# Side-chain requirements for a minibinder against a bacterial cupin

The target is a bacterial Cupin 2 conserved barrel domain protein.

Target sequence: MTSTVSIPPFPAAVGVTHLLVYDTLAPDGLVGGSPHVHFLCSEMYMVIGGHGAVQTLSAAGFCETPLEPGQVVWFTPGVIHRLINHGKLEIQIVMQNAGLPESGDFVLTFPESILTDDQAYFDAASLSPRGAVYTSTERAAYRRRDLAVQGFVELRQRYETEGLAALERFYAQAVRLVQPKLDAWRTVWERGPLAAAQATGRHLAALAEGDVSFLCQGNVHTLPAPAPPRRLGMCGTLGVYLPEGARRNES

Starting binder sequence: RRFRNAVEALGFFMQQDDEIYELYEEARDVFREVFNRARNPEELRQLARAAQQFLRDLLRGVDDSGNPSPEAKAEIRRFIRLMRRILRAR

This is the structural model for those sequences.
Amino acid sequence: MTSTVSIPPFPAAVGVTHLLVYDTLAPDGLVGGSPHVHFLCSEMYMVIGGHGAVQTLSAAGFCETPLEPGQVVWFTPGVIHRLINHGKLEIQIVMQNAGLPESGDFVLTFPESILTDDQAYFDAASLSPRGAVYTSTERAAYRRRDLAVQGFVELRQRYETEGLAALERFYAQAVRLVQPKLDAWRTVWERGPLAAAQATGRHLAALAEGDVSFLCQGNVHTLPAPAPPRRLGMCGTLGVYLPEGARRNES
Amino acid sequence: RRFRNAVEALGFFMQQDDEIYELYEEARDVFREVFNRARNPEELRQLARAAQQFLRDLLRGVDDSGNPSPEAKAEIRRFIRLMRRILRAR
Repeated sequence: MTSTVSIPPFPAAVGVTHLLVYDTLAPDGLVGGSPHVHFLCSEMYMVIGGHGAVQTLSAAGFCETPLEPGQVVWFTPGVIHRLINHGKLEIQIVMQNAGLPESGDFVLTFPESILTDDQAYFDAASLSPRGAVYTSTERAAYRRRDLAVQGFVELRQRYETEGLAALERFYAQAVRLVQPKLDAWRTVWERGPLAAAQATGRHLAALAEGDVSFLCQGNVHTLPAPAPPRRLGMCGTLGVYLPEGARRNES
Repeated sequence: RRFRNAVEALGFFMQQDDEIYELYEEARDVFREVFNRARNPEELRQLARAAQQFLRDLLRGVDDSGNPSPEAKAEIRRFIRLMRRILRAR
């Protein structure tokens, strides 16, 4: 019998990402990232440097929350959010359900004409869109961000006139874009977060019977700081911590 | 073409006019340099006000058909010169 060693997920199967928020001007006169929403993932900001804010739109309305080093801010699925950079804003992101954001659990707040046309949406969301040539991928990220800012401003204006109905229409349009992905998302969730929670259930059962054998399998794991190059995300450049690249620390 | 706001108008112009696109990208690059060299929150607030004024002035440079005009390009160039003056004063 061969022994199989696997690298465990982070605690609670969260994702961890180092974010440097974009420092380029957007067409609304602010500096920062792309407005967007997640459907299944809570997101937490641990502010580690700089200054900024997060703009949010939800059933509770539009808010802007200041971000300063040492603050923790988190929000739940359905909260549309956009980071604003007031100077060198640096955040450690903790994301519920690692794997789901990477598998497309997000929709950018593009204008309604784009949200209602699947091909137009995925072309606009791509950093390598079909038939388009950008001078750099960085410029593509800024153009995608700017289009999302355009749609966000329009959505906020409709919210002022129509209230919650504007937001519900956005959600209905956005969910259609991700519905084809739900089966794949279920598999990712079952194999990661759900499995991690179920492991605790098995350990509780083992302890109730005096079986401590799982404790002898305890290990320490390390990851180095994310290596260059950084990825271009929706809100800035990313250094991603990937547990599968960890080393097991043992003698 | 009538636009509801400056954000919509600028997005359209950058798709329709290669010179506007390149001028705006230049403005963005020089603004970024000033932004990253700001020394205190007051300088950042002043920079934010300048950016907002620039965008308002840019919208006024749009004719009624929504076509970018020589005035819009002039506003972008003026903003670039302002940002470069700030860099030189440092």

All structures and binding effects described here are computed predictions, and none has been measured.

## Helix 2 and neighbouring positions

Round 1 introduces Y24F and F31L into the binder, and the variant scores far below the starting design. In the original helix 2, Y24 grazes target L25, A26 and P27, while F31 rests against target L25 and V31. The variant has no reliable pose, so neither the missing hydroxyl nor the smaller hydrophobic side chain can be singled out. The starting sequence remains the working design.

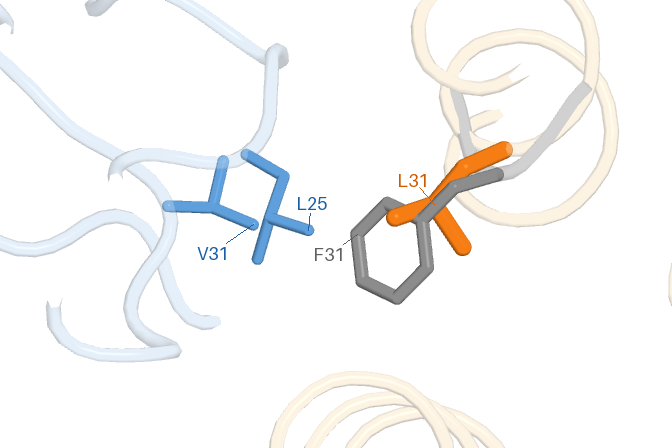
F31L beside target L25 and V31, with the old side chain in gray, the new one in orange and target residues in blue. The close-ups each come from a single predicted structure, whose polar contacts are dashed; a bond that most other predictions lack is treated as absent in the text.

Round 2 combines V7A and Y21R, which score about level with the working design and are not kept. In helix 1, alanine retains valine's packing on target P27 and Q150 but loses target D28 and V149. In helix 2, Y21 only brushes target R139, and its replacement brings a positive charge near target R143. Binder R28 also loses a hydrogen bond to the target backbone. These changes seem either minor or mutually offsetting.

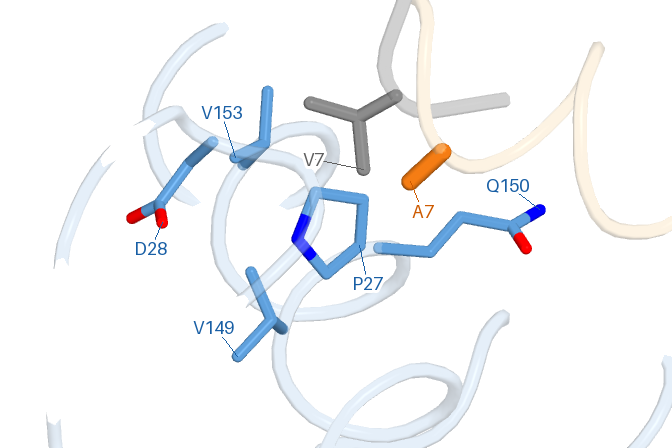
V7A with target P27, D28, V149, Q150 and V153.

In round 3, R28D with L44M scores below the working design. Binder R28 lies against target T24, L25 and Y142, hydrogen-bonds to the L25 backbone and forms a salt bridge with D146, despite the nearby R145. The short aspartate exchanges all this for salt bridges to target R139 and R143. In helix 3, M44 packs on target H86, which leucine hardly reaches. The new charge pairs probably fail to replace arginine's combination of reach, packing and hydrogen bonding, and both substitutions are dropped.

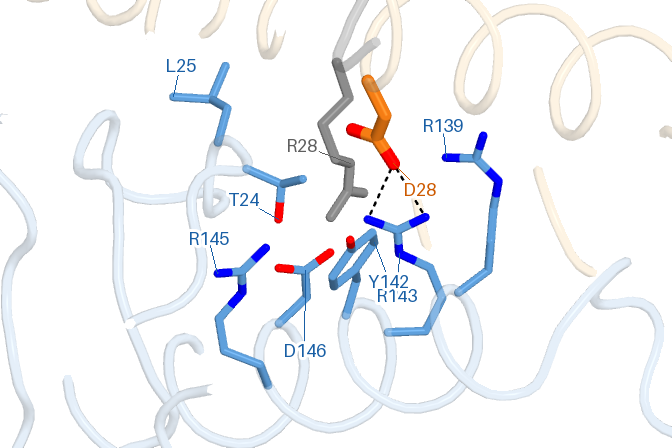
R28D among target T24, L25, R139, Y142, R143, R145 and D146.

Round 4 tests Y24N and R28Y, and the result falls far below the working design. No dependable pose emerges. Asparagine removes a ring beside target L25–P27, and tyrosine cannot reproduce the salt bridge to target D146. Either could contribute, and neither is retained.

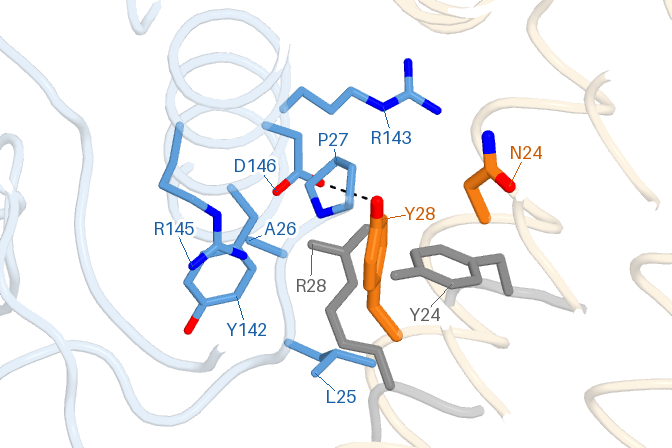
R28Y and Y24N with target L25, A26, P27, Y142, R143, R145 and D146.

## Helices 1 and 3 around target P27

E8Y and Y24F, paired in round 5, score far below the working design. Tyrosine removes the like-charge pairing of binder E8 with target E154 but scarcely touches that residue, and F24 has no stable target contact. The binder shifts, losing the salt bridge from its R4 to target E154 and the packing of its L55 on target D28. Any relief of repulsion appears to be outweighed, and the pair is discarded.

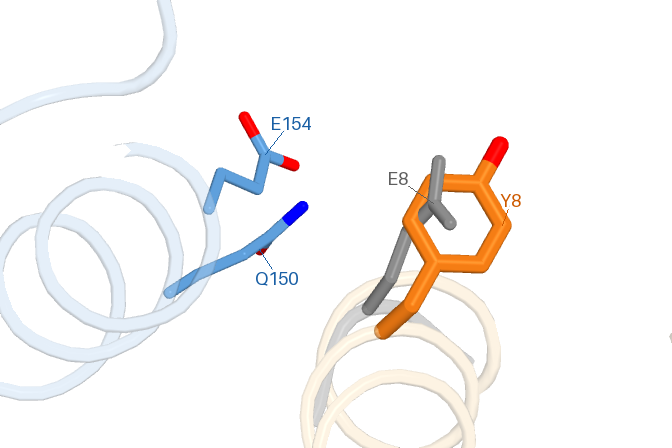
E8Y near target Q150 and E154.

Round 6 brings G11V and L55I, which score above the working design and are both carried forward. Glycine in helix 1 barely reaches target Q150, whereas valine packs on both Q150 and P27. In helix 3, isoleucine gives up leucine's packing on target P27 and D28 for glancing contacts along that loop. Binder F54 gains packing on target L25 as binder F31 loses it. Filling the space beside glycine is a plausible benefit, although the two substitutions are not separated.

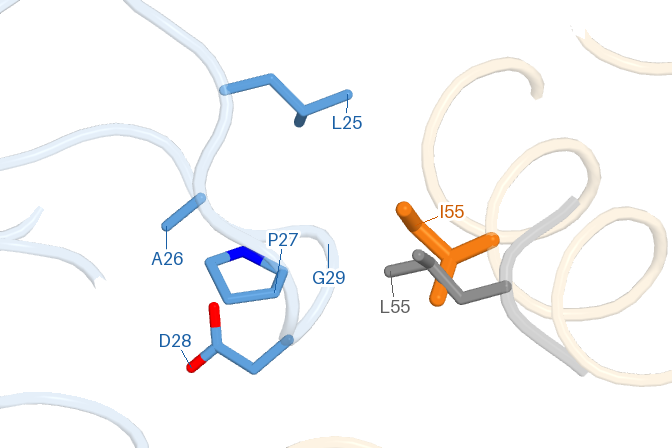
L55I along target L25, A26, P27, D28 and G29.

With A6S and Y24F, round 7 scores above the working design, and the variant takes its place. Binder position 6 has no stable target contact before or after, and F24 skims target L25–P27 just as tyrosine does. The contacts do not explain the gain. Since Y24F also appears in two poor variants, its effect may depend on its companions, or those companions may account for the losses.

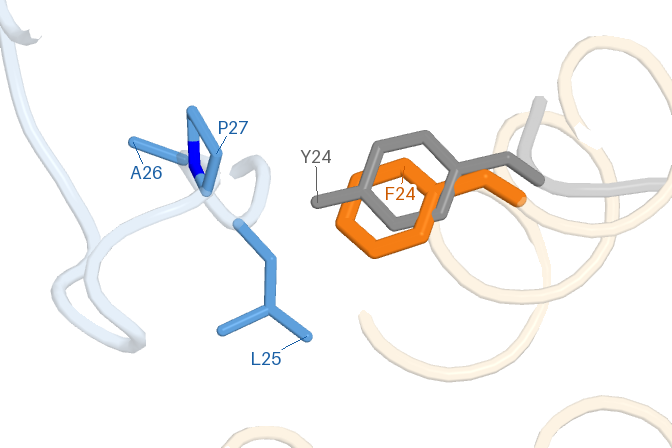
Y24F beside target L25, A26 and P27.

N5S and L10N in round 8 score below the working design and are set aside. Binder N5, in the loop before helix 1, packs on target V153 and hydrogen-bonds to Q157, which the shorter serine barely reaches. Binder L10 covers target P27, a contact that the polar asparagine loses. A new salt bridge from binder D29 to target R139 apparently does not compensate.

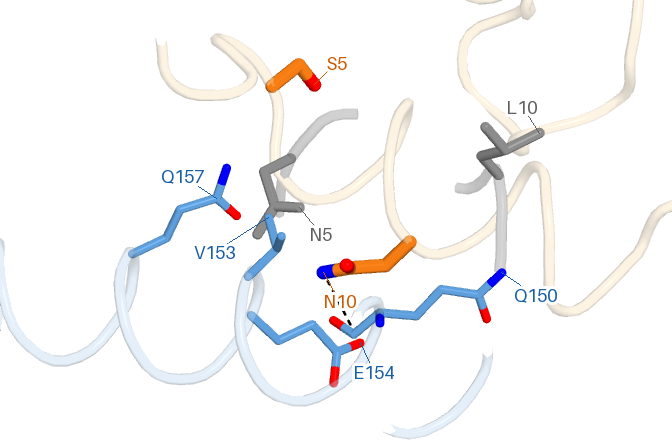
N5S and L10N with target Q150, V153, E154 and Q157, the old binder overlaid on the new pose.

Round 9 applies V7A and I55A, and the variant scores above the working design, so both are adopted. Binder A7 again keeps only target P27 and Q150, while position 55 moves its packing from target G29 to D28. Binder S6 now hydrogen-bonds to the backbone of target P27, and binder F24 and A51 pack on target L25 and G29, respectively, although a few other packing contacts disappear. Smaller side chains may let the target loop settle differently against the helices.

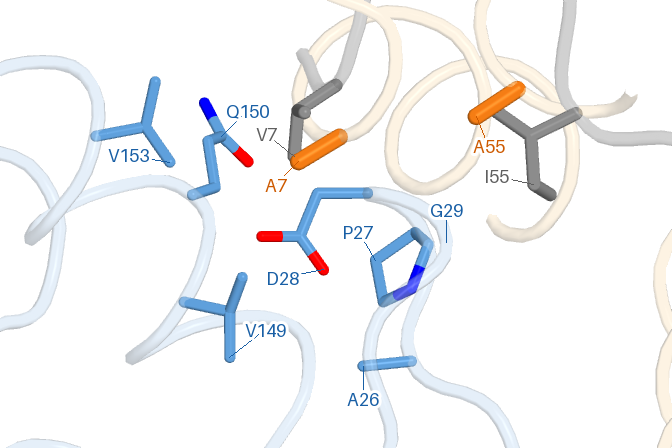
V7A and I55A with target A26, P27, D28, G29, V149, Q150 and V153.

## The aromatic contacts and their polar surroundings

In round 10, S6L and F31Y score far below the working design and are not retained. Leucine cannot supply serine's hydrogen bond to the backbone of target P27. Y31 still packs on target L25 and V31 but brings a hydroxyl to a hydrophobic patch, with no new hydrogen bond to offset it. Binder Q52 and A55 also lose their packing on the target loop. Either substitution could be responsible.

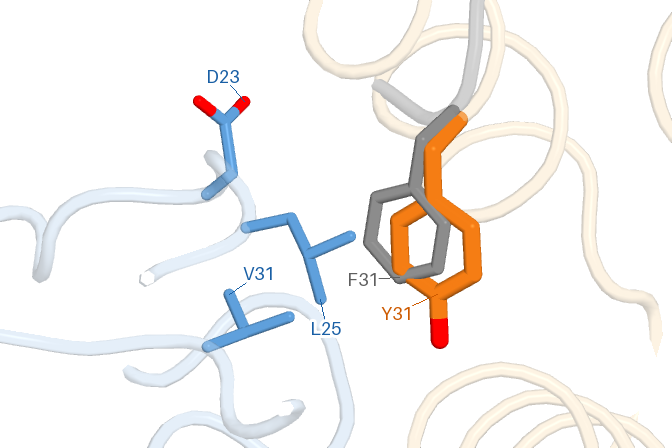
F31Y with target D23, L25 and V31.

Round 11, with F35Y and A55E, scores below the working design, which stays unchanged. Binder F35 in helix 2 packs on target D23, V31 and N85–G87. Tyrosine adds hydrogen bonds to the backbone of that last segment but loses packing on D23 and N85. Binder E55 still contacts target D28, now setting one acid against another, and binder F54 loses target L25. The extra hydrogen bonds may simply not repay these costs.

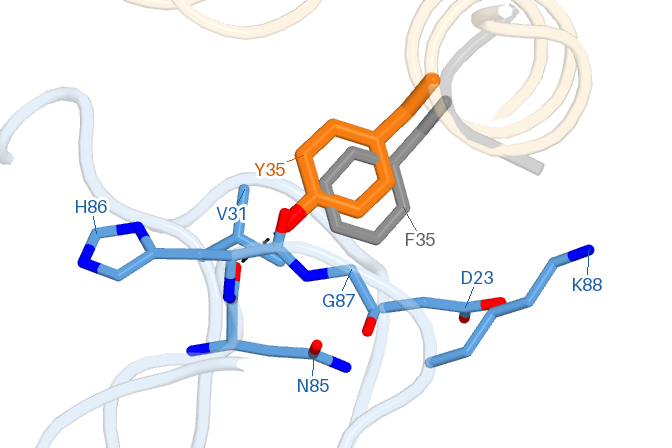
F35Y among target D23, V31, N85, H86, G87 and K88.

The round 12 substitutions, R32Q and P41R, score roughly even with the working design and are left out. Binder R32 in helix 2 forms salt bridges with target D23 and E138 and a hydrogen bond with Y142. Glutamine instead hydrogen-bonds to target D23 and packs on D23 and T24. In helix 3, proline has no lasting target contact, whereas R41 packs on target H51 and pairs with E68. The new salt bridge may balance those lost.

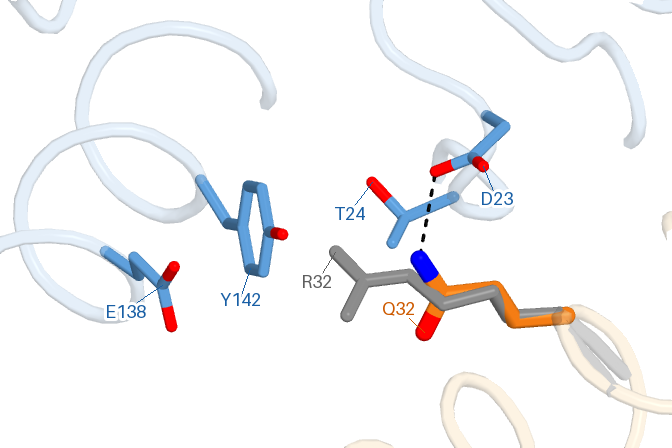
R32Q with target D23, T24, E138 and Y142.

Round 13 makes F24Y and F54Y, and scores far below the working design. Both binder phenylalanines pack on target L25. Y54 preserves this contact, while Y24 trades it for hydrogen bonds to the L25 backbone and target D146. Those are also partners of binder R28, which loses its backbone bond, and binder E22 loses its salt bridge to target R139. Competition with R28 or partial burial of the Y54 hydroxyl could explain the drop. Both phenylalanines stay.

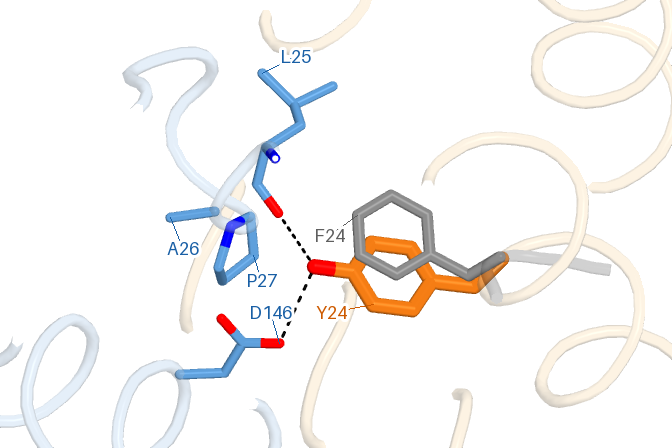
F24Y beside target L25, A26, P27 and D146.

For round 14, E8D and F79Q give a variant that scores far below the working design and is discarded. Aspartate gains a hydrogen bond to target Q157 but loses glutamate's packing on Q150. In helix 4, glutamine abandons the contact that F79 makes with target L25. Binder N5, S6 and A7 also lose contacts, suggesting that helix 1 loosens while the hydrophobic cover over target L25 thins.

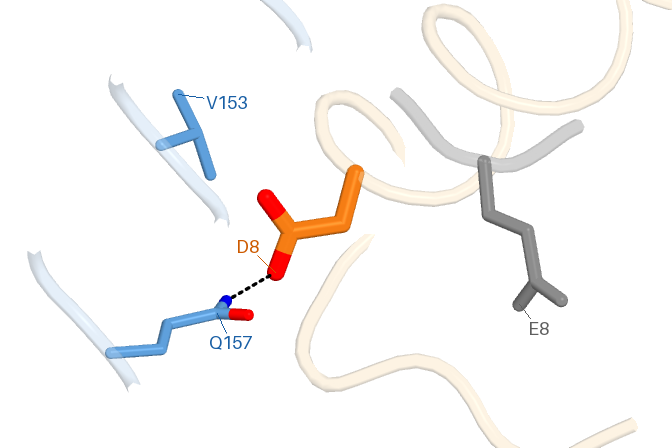
E8D with target V153 and Q157, the old binder overlaid on the new pose.

## The interface as a whole

The best design is that of round 9, which carries A6S, V7A, G11V, Y24F and L55A. It scores far above the start, and its predicted interface is confident.

Final binder sequence: RRFRNSAEALVFFMQQDDEIYELFEEARDVFREVFNRARNPEELRQLARAAQQFARDLLRGVDDSGNPSPEAKAEIRRFIRLMRRILRAR

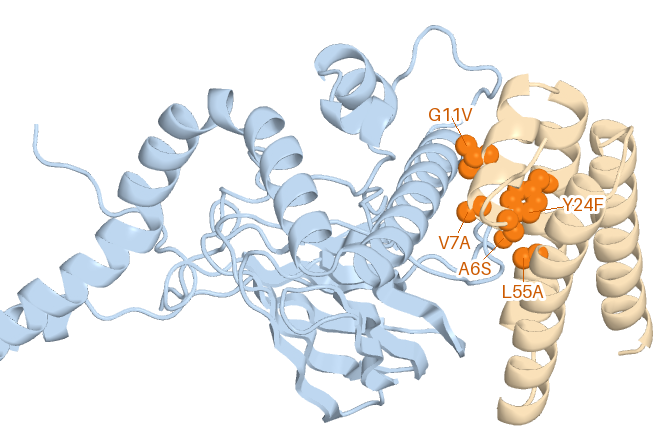
The final complex, with the target in pale blue, the binder in pale orange and side chains that differ from the start as orange spheres.

Because every round changes two residues, preferences at single positions remain inferences. The predictions favor a hydrophobic surround for target L25, supplied by binder F24, F31, F54 and F79, with binder F35 against target V31 and N85–G87. Around target P27–G29, they favor small residues at binder positions 6, 7 and 55, including a hydrogen-bonding serine at 6, alongside the nonpolar L10 and V11.

Among the polar contacts, the predictions favor binder R28, which reaches both the target's L25 backbone and D146, and the retention of binder N5 and E8 against the target helix bearing Q150 and V153. Binder R32 suits the acidic target D23 and E138, though glutamine is tolerated there in the company of R41. The changes to avoid, on this evidence, are hydroxyls or amides in the phenylalanine cluster, an acid facing target D28, and new polar bonds bought at the expense of existing packing.